# A nanobody against a peptidoglycan binding-like domain

The nanobody covers a surface of helices and loops on a peptidoglycan binding-like domain-containing protein from Myxococcota. The patch mixes aromatic, aliphatic, polar and charged side chains.

Target sequence, possibly one domain of the protein: MLKMGDRGPRVRVLQEKLVKLGYEPVKVDGIFGQITQWAVLNVQAMFGYTIDGLVGQGTQRLLDAQLGYGWCAKNEDAMLLALKAQGLVGRDRLGATWA

Starting nanobody: QVQLQESGGGLVQAGGSLRLSCAASGSILNMLFLDWDRQAPGKQRELVATILGFRTIKYADSVKGRFTISRDNAKNTVYLQMNSLKPEDTAVYYCNATQLLPGGRLREYWGQGTQVTVSS

Modelled complex:
Amino acid sequence: MLKMGDRGPRVRVLQEKLVKLGYEPVKVDGIFGQITQWAVLNVQAMFGYTIDGLVGQGTQRLLDAQLGYGWCAKNEDAMLLALKAQGLVGRDRLGATWA
Amino acid sequence: QVQLQESGGGLVQAGGSLRLSCAASGSILNMLFLDWDRQAPGKQRELVATILGFRTIKYADSVKGRFTISRDNAKNTVYLQMNSLKPEDTAVYYCNATQLLPGGRLREYWGQGTQVTVSS
Repeated sequence: MLKMGDRGPRVRVLQEKLVKLGYEPVKVDGIFGQITQWAVLNVQAMFGYTIDGLVGQGTQRLLDAQLGYGWCAKNEDAMLLALKAQGLVGRDRLGATWA
Repeated sequence: QVQLQESGGGLVQAGGSLRLSCAASGSILNMLFLDWDRQAPGKQRELVATILGFRTIKYADSVKGRFTISRDNAKNTVYLQMNSLKPEDTAVYYCNATQLLPGGRLREYWGQGTQVTVSS
């Protein structure tokens, strides 16, 4: 079980996975800090897991499966839709789409 | 835990430009949303610009092509560059950030606002 405040090689491995999944703000420094927690919460929310920020067997298998499938957090509109589907976002983020 | 402070407001002639800044007392990298809102006298607060996650940006139709939201992660600062200002842009502008917390909860942080007044 990896969580906020943990350090070491297992955290570094986790961070490498998160960067490969498209969570590029994550720094691979072996320190489970706020940015690493943000990425874990985000991927848990995206796939309908318990949003607890804890990296146990379930979350590890999720990360490995999505890496194997080549999934990437490149479409943040899909992230918004997934969060809305879980009832996490109450405020509409503008009707027009552009970037 | 995070405090937001807006600056850069003021009086400007129509057609002019202003750059608003929103300084955060902590990291903005872990925010789900980084937003600028505005509230004109007698009107409801409206969302003007937003950054979703770490790369997606959206604007209200009324400001598209004139306003640009950006951030400097090293300075923990969010900006709003406002060009081609119109009297209709007169409002108090608010910075806000939304954090996703364990348990699926959202925590919002709001600045106190900065006045922008556009005269003809």

All structures and outcomes here are computed by a predictive model, and none is measured in an assay. Numbering is sequential along each chain, not by an antibody scheme. Every mutation is in the binder, and each step is compared with the reference, the best design so far.

## CDR3 and CDR1

Step 1. When G103S and L106Y enter the starting design, predicted binding declines sharply. Binder G103 originally shares a backbone hydrogen bond with target I51, and binder L106 rests against target L88. The variant cannot be placed reliably, so its contacts offer no explanation.

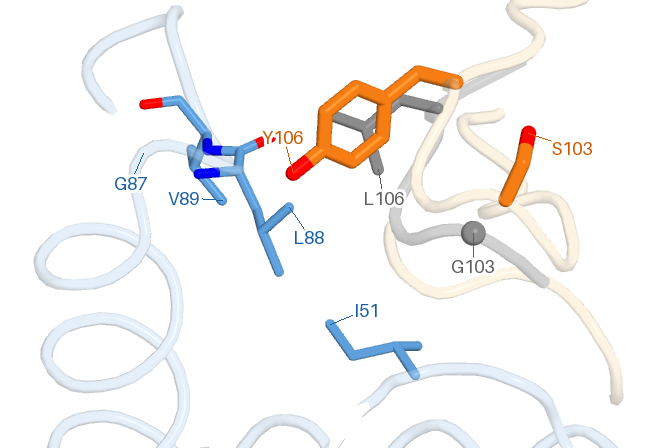
G103S and L106Y overlaid on the reference pose near target I51 and L88, with old side chains gray, new ones orange and target residues blue. Only one of the repeated predictions is pictured each time, with dashes for its possible hydrogen bonds; the discussion ignores those that don't recur across predictions.

Step 2. The N30V, L101I variant outperforms the reference in predicted binding. Where N30 meets only target W38, valine also reaches Q34 and I35, suggesting that this helix suits a compact nonpolar group. Binder residue 101 stays peripheral. Elsewhere, binder G104 gains a backbone hydrogen bond to target I51, while binder K58 loses its salt bridge to target D77. Both mutations carry forward.

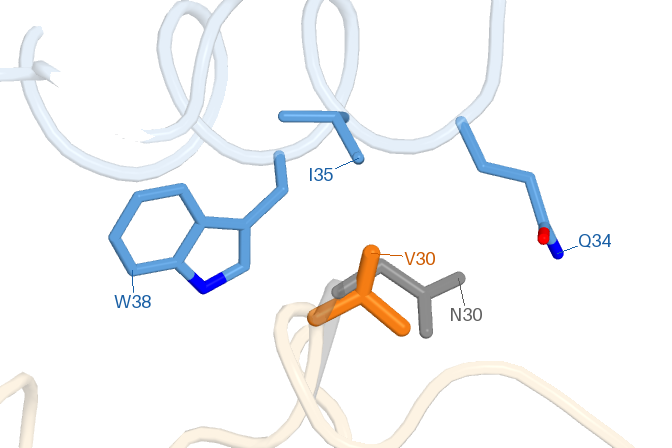
N30V beside target Q34, I35 and W38.

## CDR2 and the surface around target W38 and E76

Step 3. The predicted effect of L29I, D35E and G53Q on binding is favorable. Glutamine, replacing a glycine with little contact, hydrogen-bonds to target W38 and N42, lies against W38 and adds a backbone hydrogen bond with E76. Its amide plausibly fills a vacant polar site. Binder I29 touches target I35 as well as P25, and binder E35 keeps the salt bridges to target R91 and R93. All three mutations carry forward.

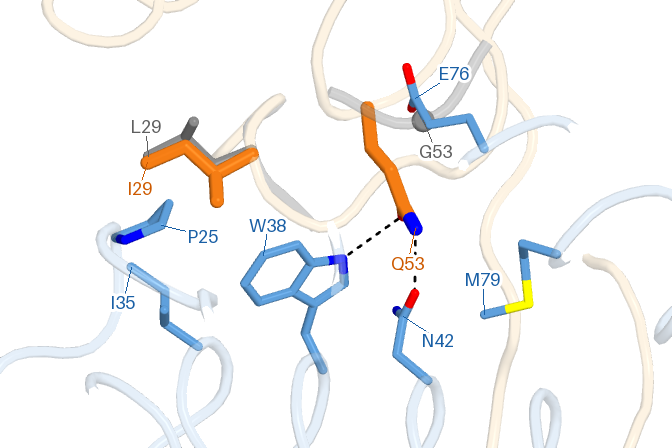
G53Q and L29I among target P25, I35, W38, N42 and E76.

Step 4. With I29L, Q53G and L100I, modelled binding falls steeply. Glycine gives up the hydrogen bonds to target W38, N42 and E76. Binder residue 29 loses target P25, and binder residue 100 loses target L41. Any of these losses could contribute, and the reference stays.

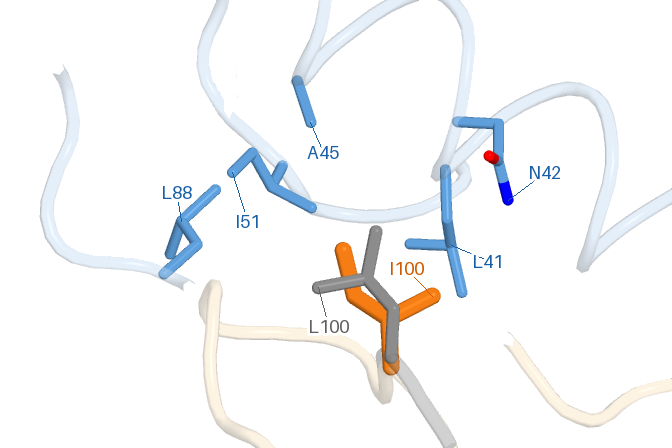
L100I near target L41 and I51.

Step 5. The R55E, K58S variant roughly parallels the reference in predicted binding. Binder residue 55 keeps its backbone hydrogen bond with target E76, which may be why charge reversal is tolerated. Serine trades the lysine's glancing contact with target D77 for a hydrogen bond to the backbone of target A96. Neither is kept.

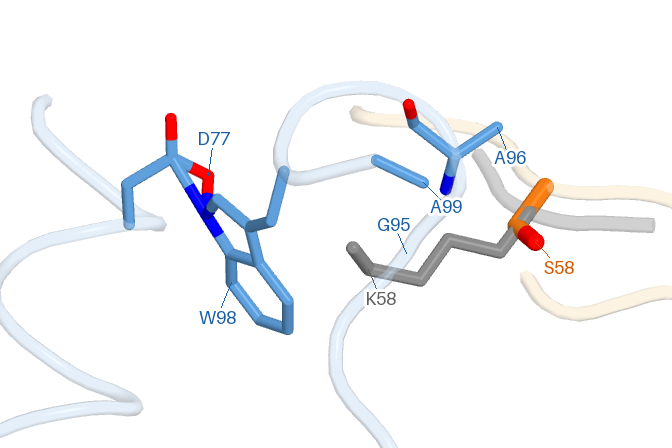
K58S near target D77, A96 and W98.

Step 6. The computed effect of Q53G and L106T on binding is strongly unfavorable. Binder residue 106 only grazes target L88 before and after, whereas removing the glutamine again erases the bonds to target W38, N42 and E76. That makes Q53G the likelier cause.

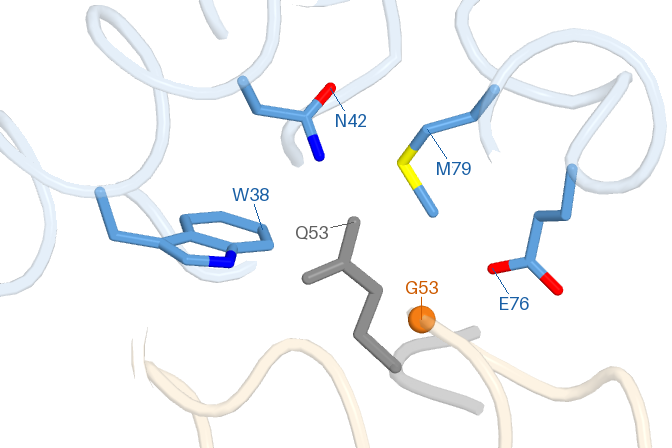
Q53G facing target W38, N42, E76 and M79.

Step 7. When F54W and E108Y are introduced, predicted binding holds about steady. Tryptophan keeps the phenylalanine's contacts with target Y23, W38, A73 and E76 and adds K74, so either ring seems to serve. Binder residue 108 has no lasting target contact in either form. The reference is unchanged.

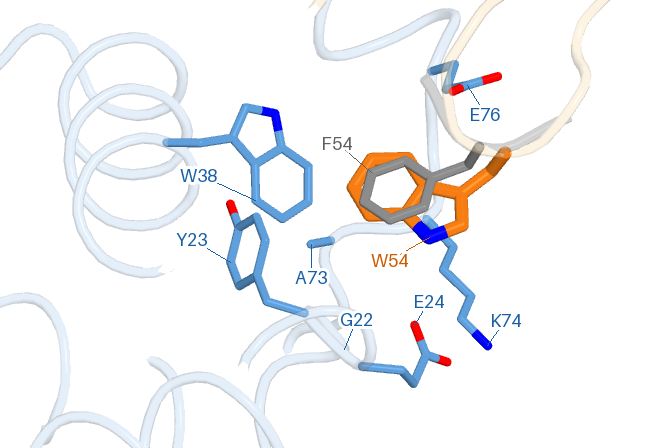
F54W among target Y23, W38, A73, K74 and E76.

## CDR1 and CDR2 along the target helices

Step 8. The V30F, E35V variant falls far short of the reference in predicted binding. Phenylalanine retains the contacts with target Q34, I35 and W38. Valine at binder position 35, however, cannot form the salt bridges to target R91 and R93. Lost charge pairing is the more evident explanation, though the bulkier ring may also cost something.

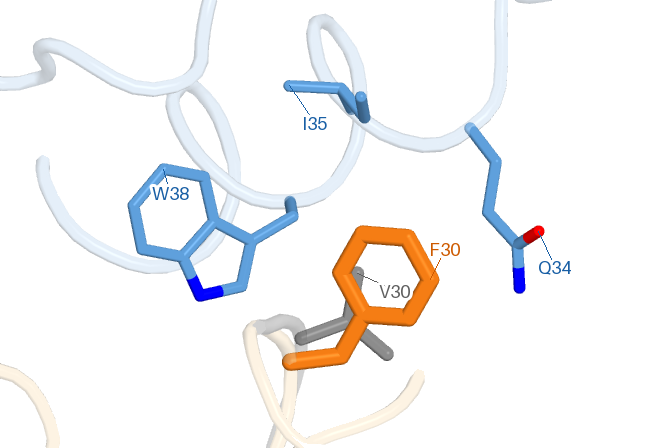
V30F beside target Q34, I35 and W38.

Step 9. L52A with R55F has a favorable effect on modelled binding. Alanine still touches target E76, and phenylalanine preserves the backbone hydrogen bond with it. Binder E35 settles against target R93, while several contacts lapse, including that of binder L32 with target L83. These changes do not clearly explain the gain. Both mutations carry forward.

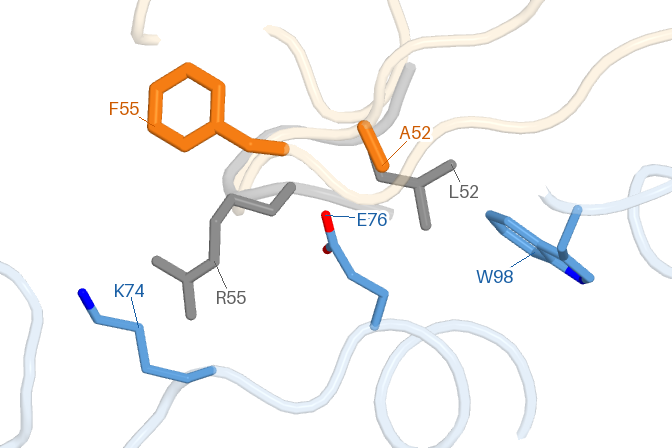
L52A and R55F near target K74, E76 and W98.

Step 10. With I29L and V30S, predicted binding drops heavily. Leucine preserves the contacts with target P25 and I35, but serine loses target Q34 and I35, keeping only W38. This resembles the starting asparagine and suggests that a small polar group covers this helix poorly.

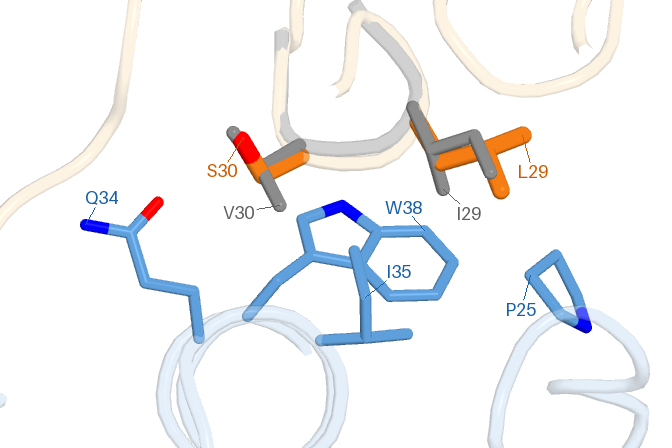
I29L and V30S beside target P25, Q34, I35 and W38.

## The target loops around R93 and I51

Step 11. The T50Y, G103S variant underperforms the reference in computed binding. Tyrosine leans on target R93 more than threonine does, but binder E35 loses its close packing there. Serine forfeits the backbone hydrogen bond to target I51, perhaps because that bond needs glycine's flexibility.

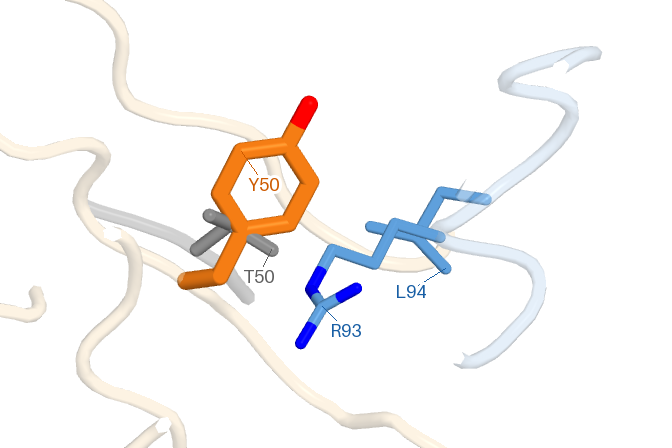
T50Y next to target R93 and L94.

Step 12. The predicted effect of T50H, K58Y and Y59K on binding is strongly unfavorable. Binder K58 hydrogen-bonds to the backbone of target L94 and lies along L94 and W98, whereas tyrosine meets only target A96. Histidine merely brushes target L94, and binder residue 59 still has no steady partner. The pose shifts, and binder E35 and D37 lose their salt bridges to target R91, a plausible part of the cost.

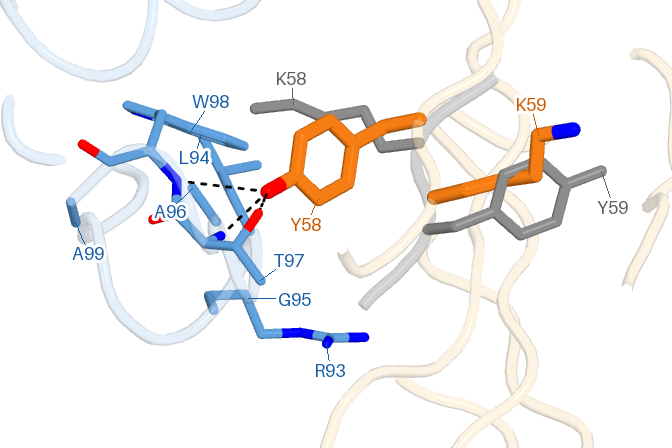
K58Y and Y59K near target L94, A96 and W98.

Step 13. When F33D and G103I are introduced, modelled binding declines. The ring of binder F33 rests on target R93, but aspartate pairs with target K84 in a shifted pose. Binder E35 also turns to target K84, abandoning R91 and R93, and isoleucine loses the backbone bond to target I51. The new salt bridges apparently do not compensate.

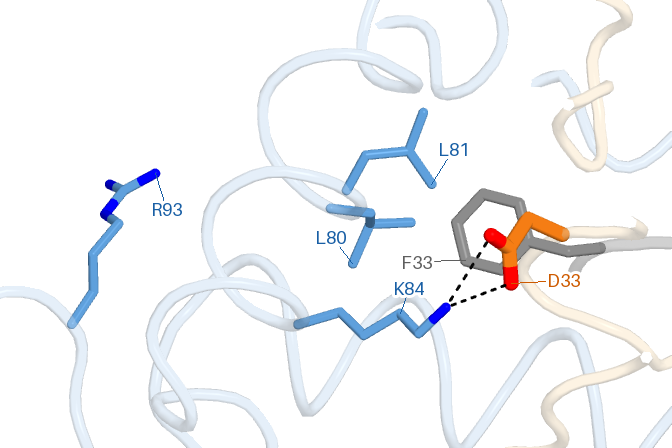
F33D among target L80, L81, K84 and R93.

## The CDRs around the helix bearing target W38 and L41

Step 14. The L32K, F54A, T98S variant trails the reference badly in predicted binding, and yields no dependable pose. In the reference, binder F54 nestles among target Y23, W38, A73, K74 and E76, binder T98 hydrogen-bonds to target R93, and binder L32 skims target N42 and L83. Removing the ring is a plausible cause, but is not isolated.

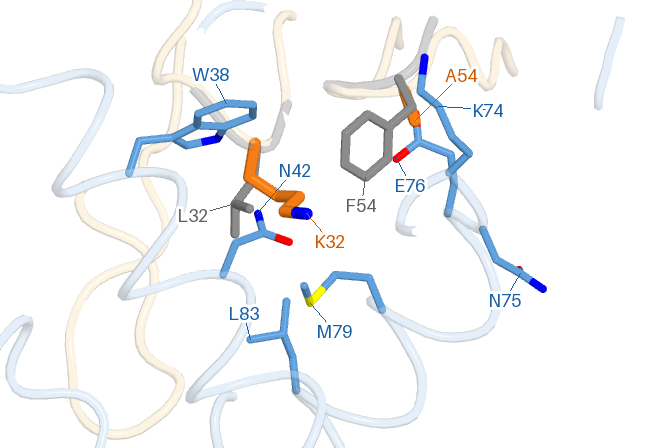
F54A and L32K overlaid on the reference pose near target W38, N42, E76 and L83.

Step 15. F33M, P102L and G104L have a strongly unfavorable effect on predicted binding. They replace the ring against target R93, the proline against target Q37 and L41, and a glycine bonded to the backbone of target I51. The leucines might distort the CDR3 turn, but no reliable pose is available to check this.

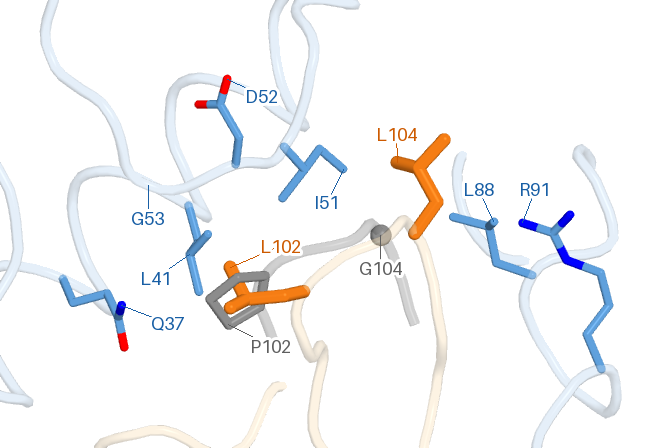
P102L and G104L near target Q37, L41 and I51.

Step 16. With A52L and Q53G, predicted binding declines sharply. Leucine adds contact with target L80, but glycine loses the bonds to target W38, N42 and E76, and binder F54 loses its packing against target K74 and E76. Every variant that removes this glutamine fares much worse, although each carries other mutations.

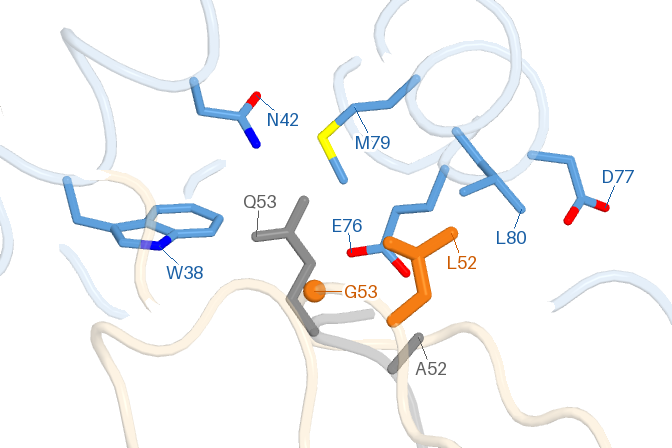
Q53G and A52L facing target W38, N42, E76 and L80.

## The whole interface

The best design comes from step 9 and is predicted to bind far better than the start. It carries L29I, N30V, D35E, L52A, G53Q, R55F and L101I.

Final sequence: QVQLQESGGGLVQAGGSLRLSCAASGSIIVMLFLEWDRQAPGKQRELVATIAQFFTIKYADSVKGRFTISRDNAKNTVYLQMNSLKPEDTAVYYCNATQLIPGGRLREYWGQGTQVTVSS

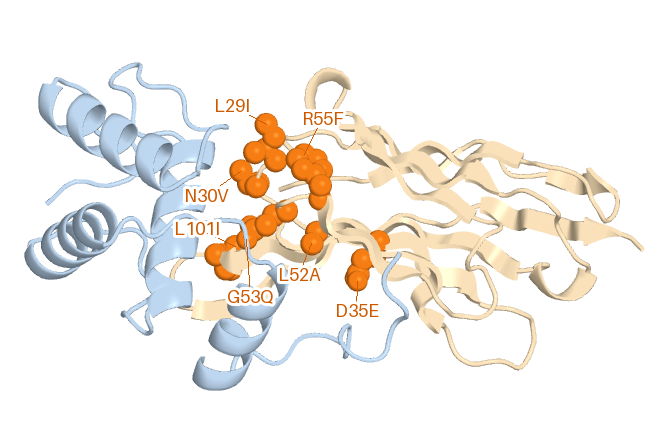
The final complex, with the target pale blue, the binder pale orange and side chains that differ from the start as orange spheres.

Because mutations come in groups, preferences at single positions remain inferences. In CDR2, the predictions favor glutamine at 53 to hydrogen-bond with target W38 and N42, an aromatic ring at 54, and alanine at 52 together with phenylalanine at 55. In CDR1, they favor branched nonpolar residues at 29 and 30 against target P25, I35 and W38. Acidic binder residues at 35 and 37 pair with target R91, while binder E35 and F33 engage target R93. In CDR3, L100 and P102 cover target L41, and glycines at 103 and 104 bond to the backbone of target I51.

The predictions disfavor designs that strip the side chain from binder position 53 or 54, put a small polar residue at 30, remove the charge at 35, or replace the glycines at the CDR3 tip.